The target is a nicotinamide-nucleotide amidase from Pseudomonadota: MKHIANEHAVALSHFLMDHHLVMSTAESCTGGMVASALTDLAGSSAWFDRGFVTYSNEAKCDSLGVAMDLIQTHGAVSEEVARAMAIGTITHSKADIALSISGVAGPTGGSLEKPVGFVCFGWAWKQNGVIHSQTQAVKLLGTDITITESTRHIVRLLARDHALKELLVFLKN

The starting binder is a nanobody (VHH) of 115 residues: QLQLVESGGGLVQAGGSMRLSCAASRNIDDYLVGWHRQAPGKQRELVAKILDDYIYYADSVKGRFTISRDNTKNTVYLQMNSLKVEDTAVYYCAAFDFRRRETYWGQGTQVTVSS

Modelled complex:
């Protein structure tokens, strides 16, 4: 069967190779799907360093150096924790550029303020020894969505694509 | 460390063809390998680069030059067709190692295109 590469991952890989950049990822709700899309690409061993799958709060602390009190204060699904995850990915790997994802994939676990499909993203990059970052909180399913048995997988796919697409937008601007 | 040796340069008439080779002393599958050139009195410029199925060409050579690799011989090639006097330069092979953040250069091979 012929495999079709993720278009955002392909475009990002060209940018990384053109600028001699190394990338790493930190994933919670997507469970490694971003790292999988990146490593689908032949030659990715040159520019992709590692992916962290930090599915528990303790894993975020142990692997990425996220403070537990930050998680307790803002929740694991927050821009603050996503930022700390992205920065921690830079400091705990060889990457120049990192992304992070923490969200509510469902079908359960949502609330009024953080419904199913609510996902926080972090992006971090090192420039001249200084680490910069950006975050977003996005309701990937909008507000008028019927939850089904497919919802969890759909949220994870949308989060993967959003993280990759937006990273490239930030890097080009 | 990694050594790169260019060959295949020389004198060629305008409109002619030439193939350059860059032989590496060891496996370069994970290196971004490129050809650069430096004409007299000019800055060194990127001509083409390759890593796996990713290929880039400078606008000035697009459609005339082809970069390729033979992984079994640790060799990268530059096929140059429809050569112009403006292509006269020393051509250098370079390999970039993402993990070490280092570029390895060959000694260069002269290409002279006569009218």
């Amino acid at each position: 069967m012929k495999h079709i590469a993720n278009e955002h991952a392909v475009a990002l890989s060209h940018f990384l190779m053109d600028h001699h950049l190394v990338m790493s990822t930190a994933e919670s709700c997507t469970g490694g799907m971003v790292a999988s899309a990146l490593t689908d690409l032949a030659g990715s061993s040159a520019w992709f360093d590692r992916g962290f799958v930090t599915y528990s709060n303790e894993a975020k602390c142990d692997s990425l150096g996220v403070a537990m009190d930050l998680i307790q204060t803002h929740g694991a699904v927050s821009e603050e924790v996503a930022r700390a995850m992205a920065i921690g990915t830079i400091t705990h790997s060889k990457a120049d550029i990192a992304l992070s994802i923490s969200g509510v994939a469902g079908p359960t676990g949502g609330s009024l303020e953080k419904p199913v499909g609510f996902v926080c993203f972090g992006w971090a990059w090192k420039q001249n020894g200084v680490i910069h970052s950006q975050t977003q909180a996005v309701k990937l399913l909008g507000t008028d969505i019927t939850i089904t048995e497919s919802t969890r997988h759909i949220v994870r796919l949308l989060a993967r694509d959003h993280a990759l697409k937006e990273l490239l937008v930030f890097l080009k601007n | 460390q990694l050594q790169l040796v260019e060959s295949g340069g020389g004198l060629v008439q305008a409109g002619g063809s030439m193939r350059l080779s860059c032989a590496a002393s060891r496996n370069i599958d994970d290196y971004l390998v490129g050809w650069h050139r430096q004409a007299p009195g000019k800055q060194r410029e990127l001509v083409a680069k390759i890593l796996d199925d990713y290929i880039y060409y400078a606008d000035s050579v697009k459609g005339r030059f082809t970069i390729s690799r033979d992984n079994t011989k640790n060799t990268v090639y530059l096929q140059m067709n429809s050569l112009k006097v403006e292509d006269t330069a020393v051509y250098y092979c370079a390999a970039f190692d993402f993990r070490r953040r280092e570029t390895y250069w060959g000694q260069g091979t002269q290409v002279t295109v006569s009218s």

The site on the target includes a helix bearing H14, M17 and D18, followed by H20 in a loop and V22 on a strand. Beside these lie the loop residues A42 and G43, a helical stretch from S45 to W47, and another loop running from K94 to D96. Residues are numbered sequentially along each chain, not by an antibody scheme.

All structures and effects described here come from a computational model, and real binding may differ. Each step makes a substitution in the binder and compares the result with the parent, the best design up to that point.

## Step 1: F96Y

In the starting binder, F96 of CDR3 rests against the target's H20. Changing it to tyrosine is expected to enhance affinity, and F96Y joins the parent.

The new ring still lies against H20, while elsewhere binder R99 loses its salt bridge to target D49 and binder R101 its contact with target V22. These changes do not explain the gain, although a ring with a polar hydroxyl may suit a histidine neighbor.

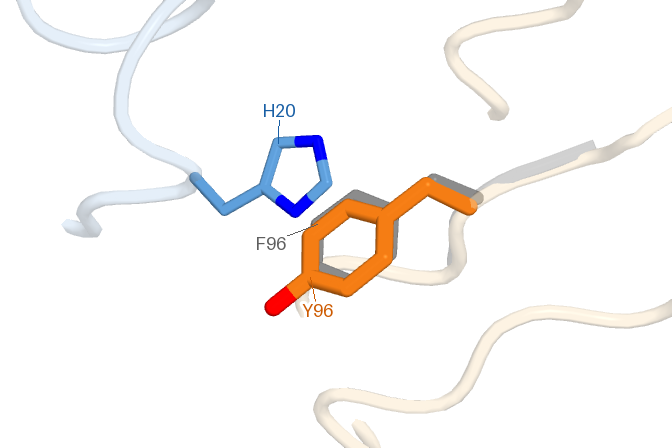
F96Y beside target H20, with the old side chain in gray, the new one in orange and the target residue in blue. Here and below, any dashes link polar atoms that lie close in one sampled model; the description keeps to bonds found in a majority of the models.

## Step 2: D52N

The parent's D52, in CDR2, touches target A42 and G43 and forms a hydrogen bond with the G43 backbone. With asparagine, its neutral counterpart, computed binding goes down, so the parent is kept.

N52 contacts A42 and bonds to that residue's backbone instead, and the neighboring binder L51 loses touch with G43. The amide may nudge CDR2 into a poorer fit, though the contacts leave the cause uncertain.

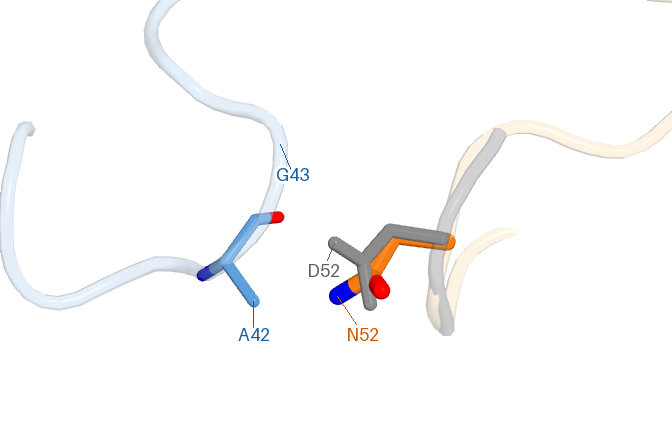
D52N with target residues A42 and G43.

## Step 3: Y96L

Leucine replaces the binder's Y96, whose ring meets target H20. The calculation strongly disfavors this substitution, and tyrosine stays.

The model no longer places the binder with confidence, so no new contacts can be described. Leucine is hydrophobic but branched, and probably cannot match the flat face that an aromatic ring offers to histidine.

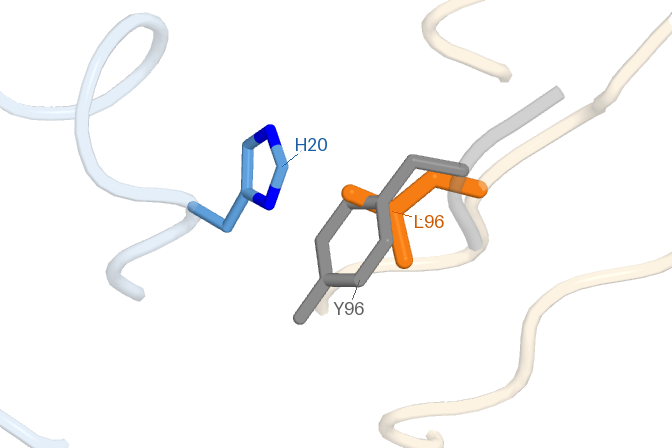
Y96L next to the target's H20.

## Step 4: K49W

K49 in the binder's CDR2 forms a salt bridge with D18 on the target helix. Tryptophan here is predicted to be very harmful and is not carried forward.

No reliable complex emerges for this variant. The substitution removes a positive charge facing a carboxylate and adds a large, rigid ring system, and either change could contribute to the loss.

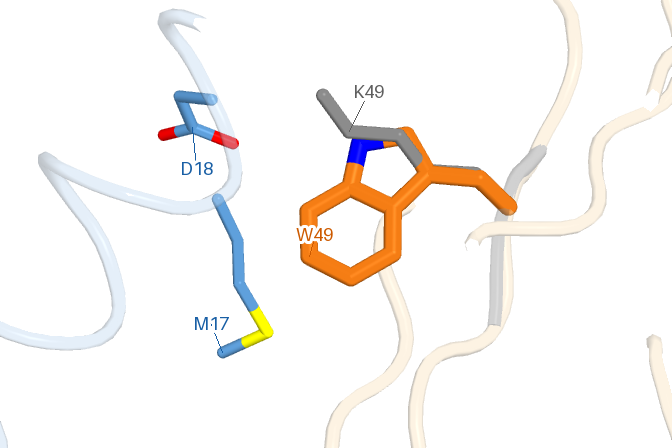
K49W laid onto the parent's pose, with target M17 and D18.

## Step 5: R101Y

From CDR3, binder R101 makes a salt bridge with target D96 and a hydrogen bond with the backbone of target K94. Computed binding drops sharply when it becomes tyrosine, and the parent retains arginine.

The variant's position on the target is uncertain. Tyrosine can donate a hydrogen bond, but it has neither the charge nor the flexibility that likely lets arginine engage this loop.

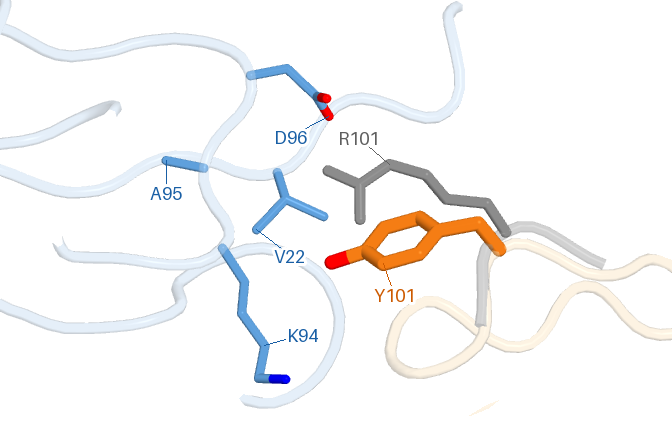
R101Y overlaid on the parent's pose, near target V22, K94, A95 and D96.

## Step 6: Y54S

The binder's Y54, in CDR2, lies against H14 and M17 of the target helix and hydrogen-bonds to D18. Shortening it to serine is expected to reduce affinity greatly, so the substitution is set aside.

The model finds no convincing binding mode. Serine keeps a hydroxyl but holds it close to the backbone, probably out of reach of D18, and it has no ring to cover the helix.

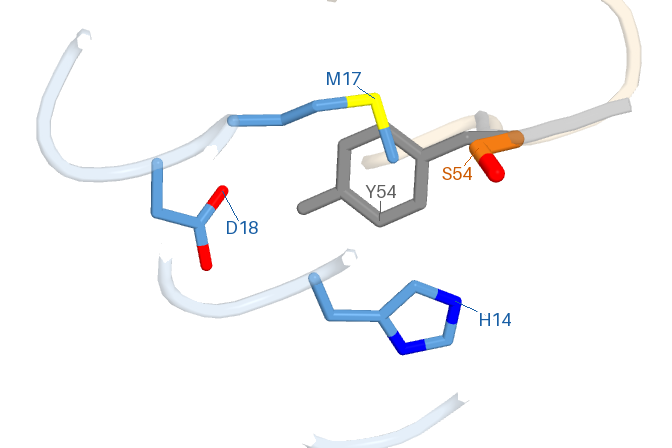
Y54S placed on the parent's pose, facing target H14, M17 and D18.

## Step 7: R101L

This step puts leucine in place of binder R101, the partner of target D96 and the K94 backbone. The variant is heavily disfavored by the calculation, leaving the parent unchanged.

Its contacts cannot be assigned reliably. A hydrocarbon side chain offers nothing to a carboxylate or a backbone carbonyl, so the result suggests that hydrophobic bulk cannot stand in for arginine's polar interactions.

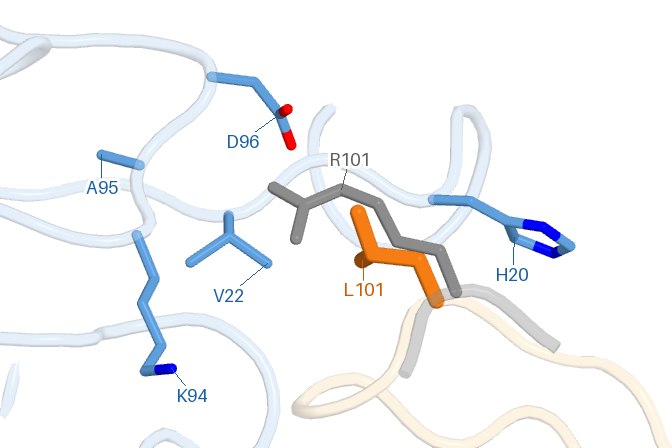
R101L superimposed on the parent's pose, among target H20, V22, K94, A95 and D96.

## Step 8: D30S

D30 in the binder's CDR1 hydrogen-bonds to target S45 and sits against A46. Serine is predicted to be harmless, with computed binding about level. With no gain, the parent keeps D30.

S30 only grazes A46, and the bond to S45 is gone. That bond apparently adds little, perhaps because water can satisfy the same polar groups about as well.

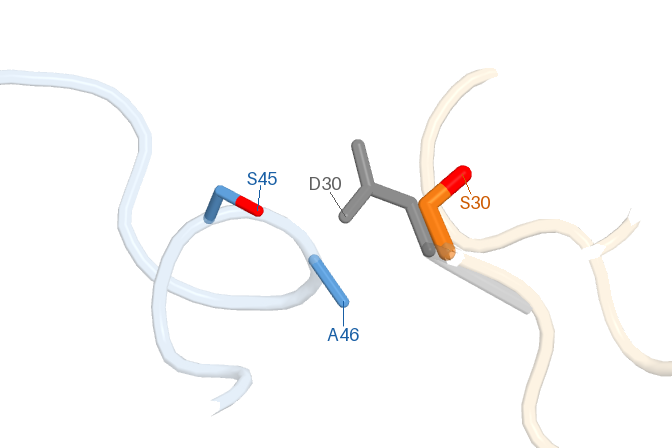
D30S alongside target S45 and A46.

## Step 9: L51P

Binder L51, in CDR2, nestles against the target's M17 and G43. On substitution with proline, computed binding goes down steeply, and leucine remains in the parent.

The prediction yields no dependable arrangement of the two proteins. Proline shortens the hydrophobic reach toward M17, restricts the backbone and removes its amide hydrogen, so both lost packing and a distorted loop are plausible causes.

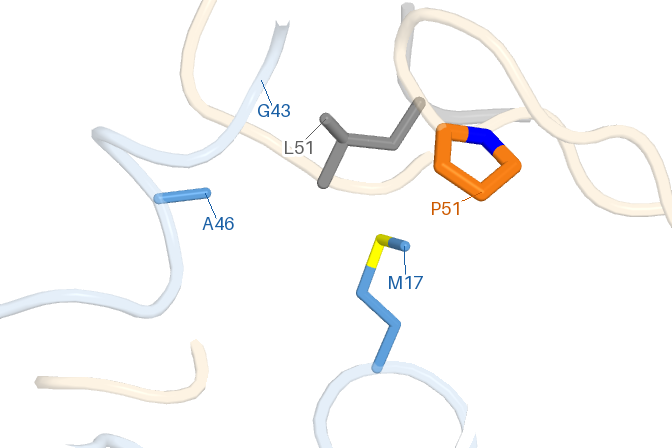
L51P laid onto the parent's pose, with target M17, G43 and A46.

## Step 10: Y96N

Asparagine takes the place of Y96, the CDR3 residue that leans on target H20. A large reduction in affinity is expected, and the variant is dropped.

The modelled complex is too uncertain to interpret. Since phenylalanine and tyrosine both support an interface while leucine and asparagine do not, the position seems to need an aromatic ring more than hydrophobicity or polarity alone.

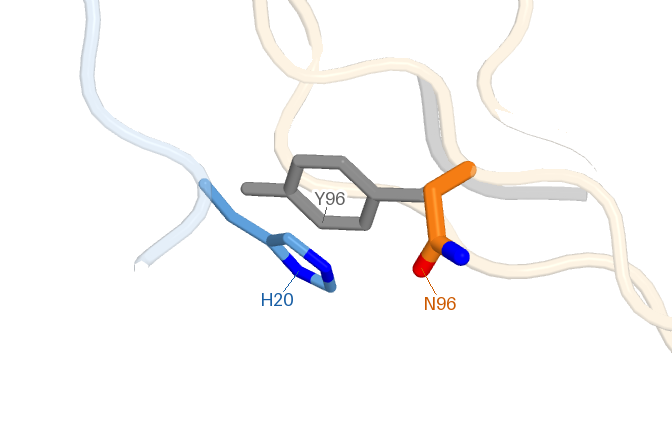
Y96N shown with target H20.

## Step 11: Y54N

Binder Y54, which covers target H14 and M17 while bonding to D18, is changed to asparagine. The substitution is predicted to be severely harmful, so Y54 is retained.

The binder has no well-defined placement in this model. Like serine, asparagine can form hydrogen bonds but is much smaller than tyrosine. The helix probably calls for the ring's surface, its reach to D18, or both.

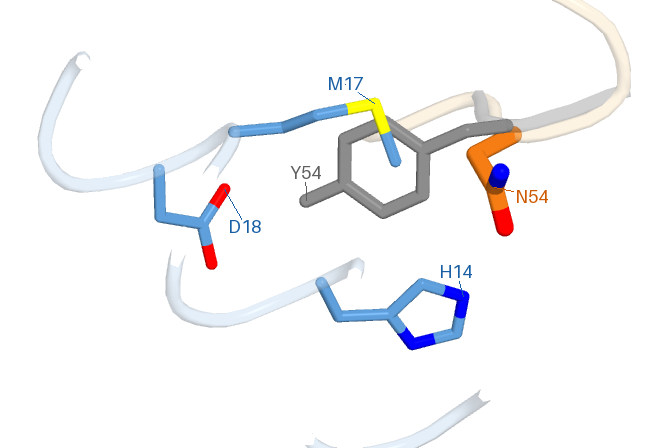
Y54N overlaid on the parent's pose, beside target H14, M17 and D18.

## Step 12: L51D

Aspartate is introduced at binder position 51, where leucine contacts target M17 and G43. The calculation disfavors it by a wide margin, and the parent stands.

No trustworthy pose is available. Aspartate resembles leucine in outline, but burying its charge against methionine would mean shedding water with little in return. Together with the proline result, this points to a need for a well-fitting nonpolar side chain.

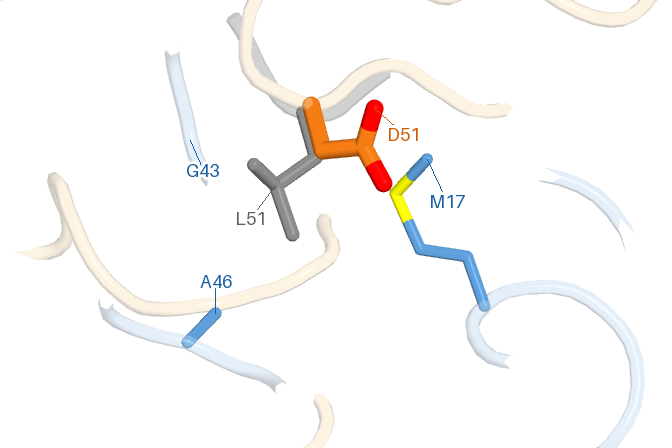
L51D placed on the parent's pose, near target M17, G43 and A46.

## Step 13: D52L

The binder's D52 lies along target A42 and G43, bonded to the backbone of the latter. Leucine in its place is expected to reduce affinity substantially and is not adopted.

The model cannot settle on a bound position. Alanine and glycine leave the target's backbone close to the surface here, and there may be too little room for a bulky hydrophobic side chain.

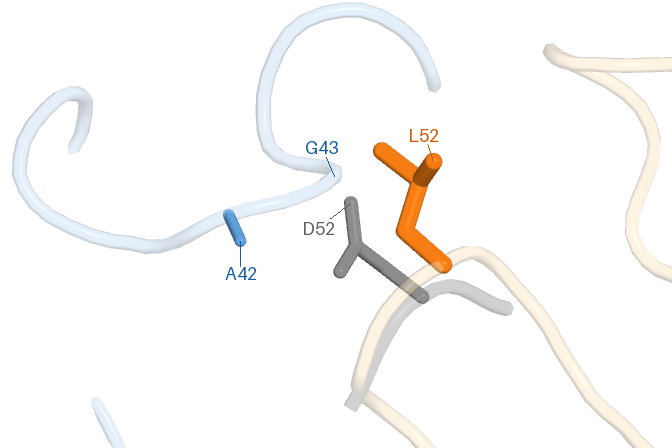
D52L next to target A42 and G43.

## Step 14: R101Q

Glutamine replaces binder R101, which reaches the target's D96 side chain and K94 backbone. Computed binding falls far below that of the parent, which keeps its arginine.

The resulting interface is not reliably defined. Glutamine is flexible and can donate hydrogen bonds, but it is shorter and neutral. With tyrosine and leucine also disfavored, a positive charge on a long side chain is the likely requirement.

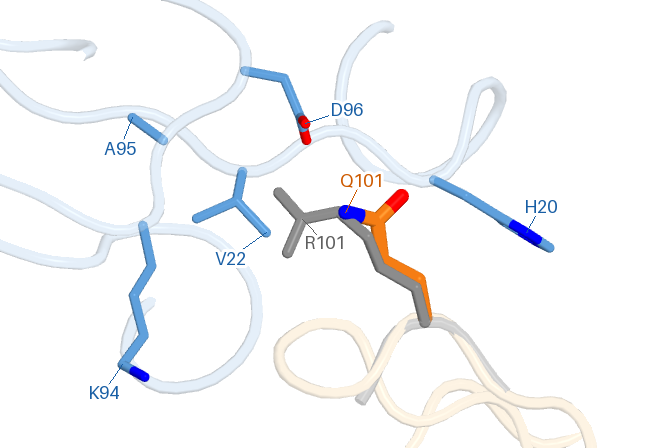
R101Q superimposed on the parent's pose, with target H20, V22, K94, A95 and D96.

## Step 15: K49N

Binder K49, paired by charge with target D18, becomes asparagine. This is predicted to be harmful, and lysine is kept.

The binder adopts a different pose, in which N49 hydrogen-bonds to target S150, outside the original site. Asparagine and tryptophan differ greatly in size, yet both give up the positive charge, which suggests that the salt bridge to D18 helps hold the binder in position.

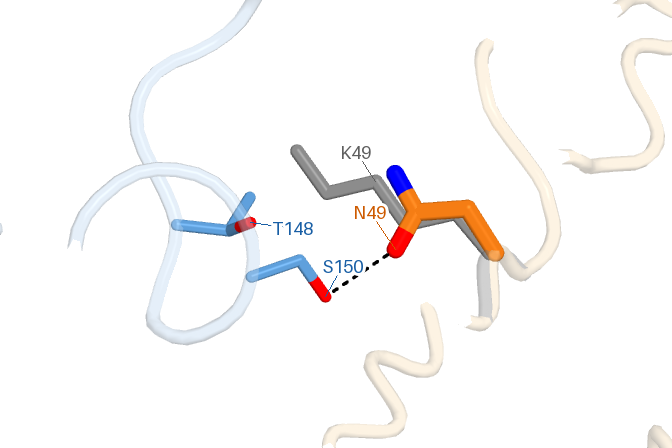
K49N with target T148 and S150, the parent binder laid onto the new pose.

## Step 16: D52A

Alanine trims binder D52 to a methyl group, at a position that touches target A42 and G43 and bonds to the G43 backbone. Computed binding goes up, and the parent becomes D52A/F96Y.

A52 keeps only the contact with A42, so the hydrogen bond appears dispensable. Because neutral asparagine and hydrophobic leucine are both disfavored, small size is the likeliest advantage. Alanine may fit close to the target loop without crowding it or burying a polar group.

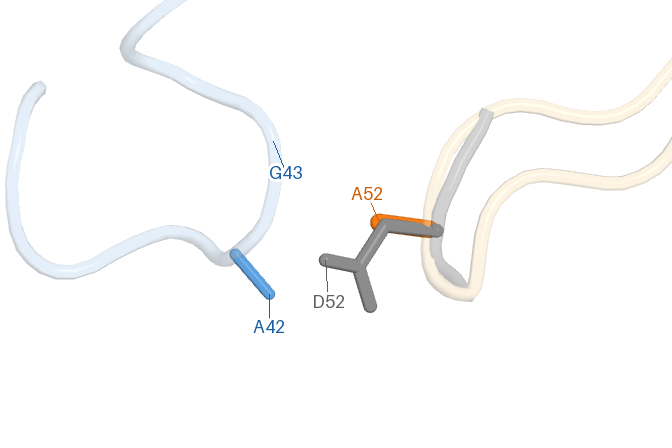
D52A beside target A42 and G43.

## Step 17: Y56K

Y56 in the binder's CDR2 has no consistent contact with the target. Its replacement by lysine is favored by the calculation and is carried forward.

K56 forms a salt bridge with target D18, which also keeps its interactions with binder K49 and Y54. The gain probably comes from bringing more positive charge to this carboxylate, at a position with no steady contact to lose.

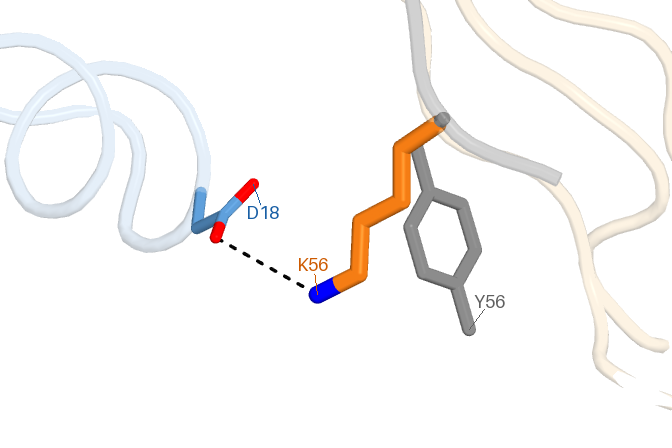
Y56K shown with target D18.

## The resulting design and what the target wants

The best design overall is D52A/Y56K/F96Y. Its computed binding is far better than that of the starting nanobody, and its interface is modelled with confidence.

Its sequence is: QLQLVESGGGLVQAGGSMRLSCAASRNIDDYLVGWHRQAPGKQRELVAKILADYIKYADSVKGRFTISRDNTKNTVYLQMNSLKVEDTAVYYCAAYDFRRRETYWGQGTQVTVSS

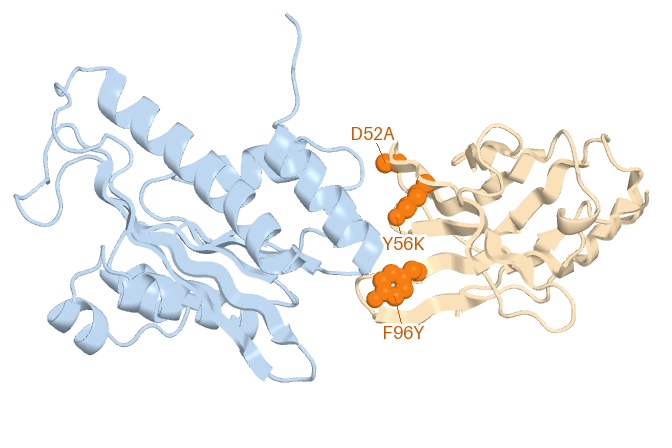
The whole final complex, with the target in pale blue, the binder in pale orange and the side chains that differ from the start as orange spheres.

The predictions favor a CDR2 that matches both the charged and the nonpolar parts of the target helix. Lysines at binder positions 49 and 56 pair with target D18, tyrosine at 54 bonds to the same residue while covering H14 and M17, and leucine at 51 fits against M17 and G43. At binder position 52, next to target A42, a small alanine is preferred.

In CDR3, the predictions favor an aromatic ring at binder position 96 against target H20, with tyrosine ahead of phenylalanine, and arginine at 101 for target D96 and the K94 backbone. Binder F98 sits among target M17, H20, V22, A46 and W47, and binder R99 bonds to the backbone of target S45. Neither is varied here, so their importance is inferred from contacts alone. Binder position 30 in CDR1 accepts either aspartate or serine.

The calculation argues against removing the binder's positive charge at 49 or 101, giving up the ring at 54 or 96, putting proline or aspartate at 51, and placing asparagine or leucine at 52. Overall, it favors a binder that lays aromatic and nonpolar side chains over the target's M17 and H20, flanked by positive charges that reach the target's D18 and D96.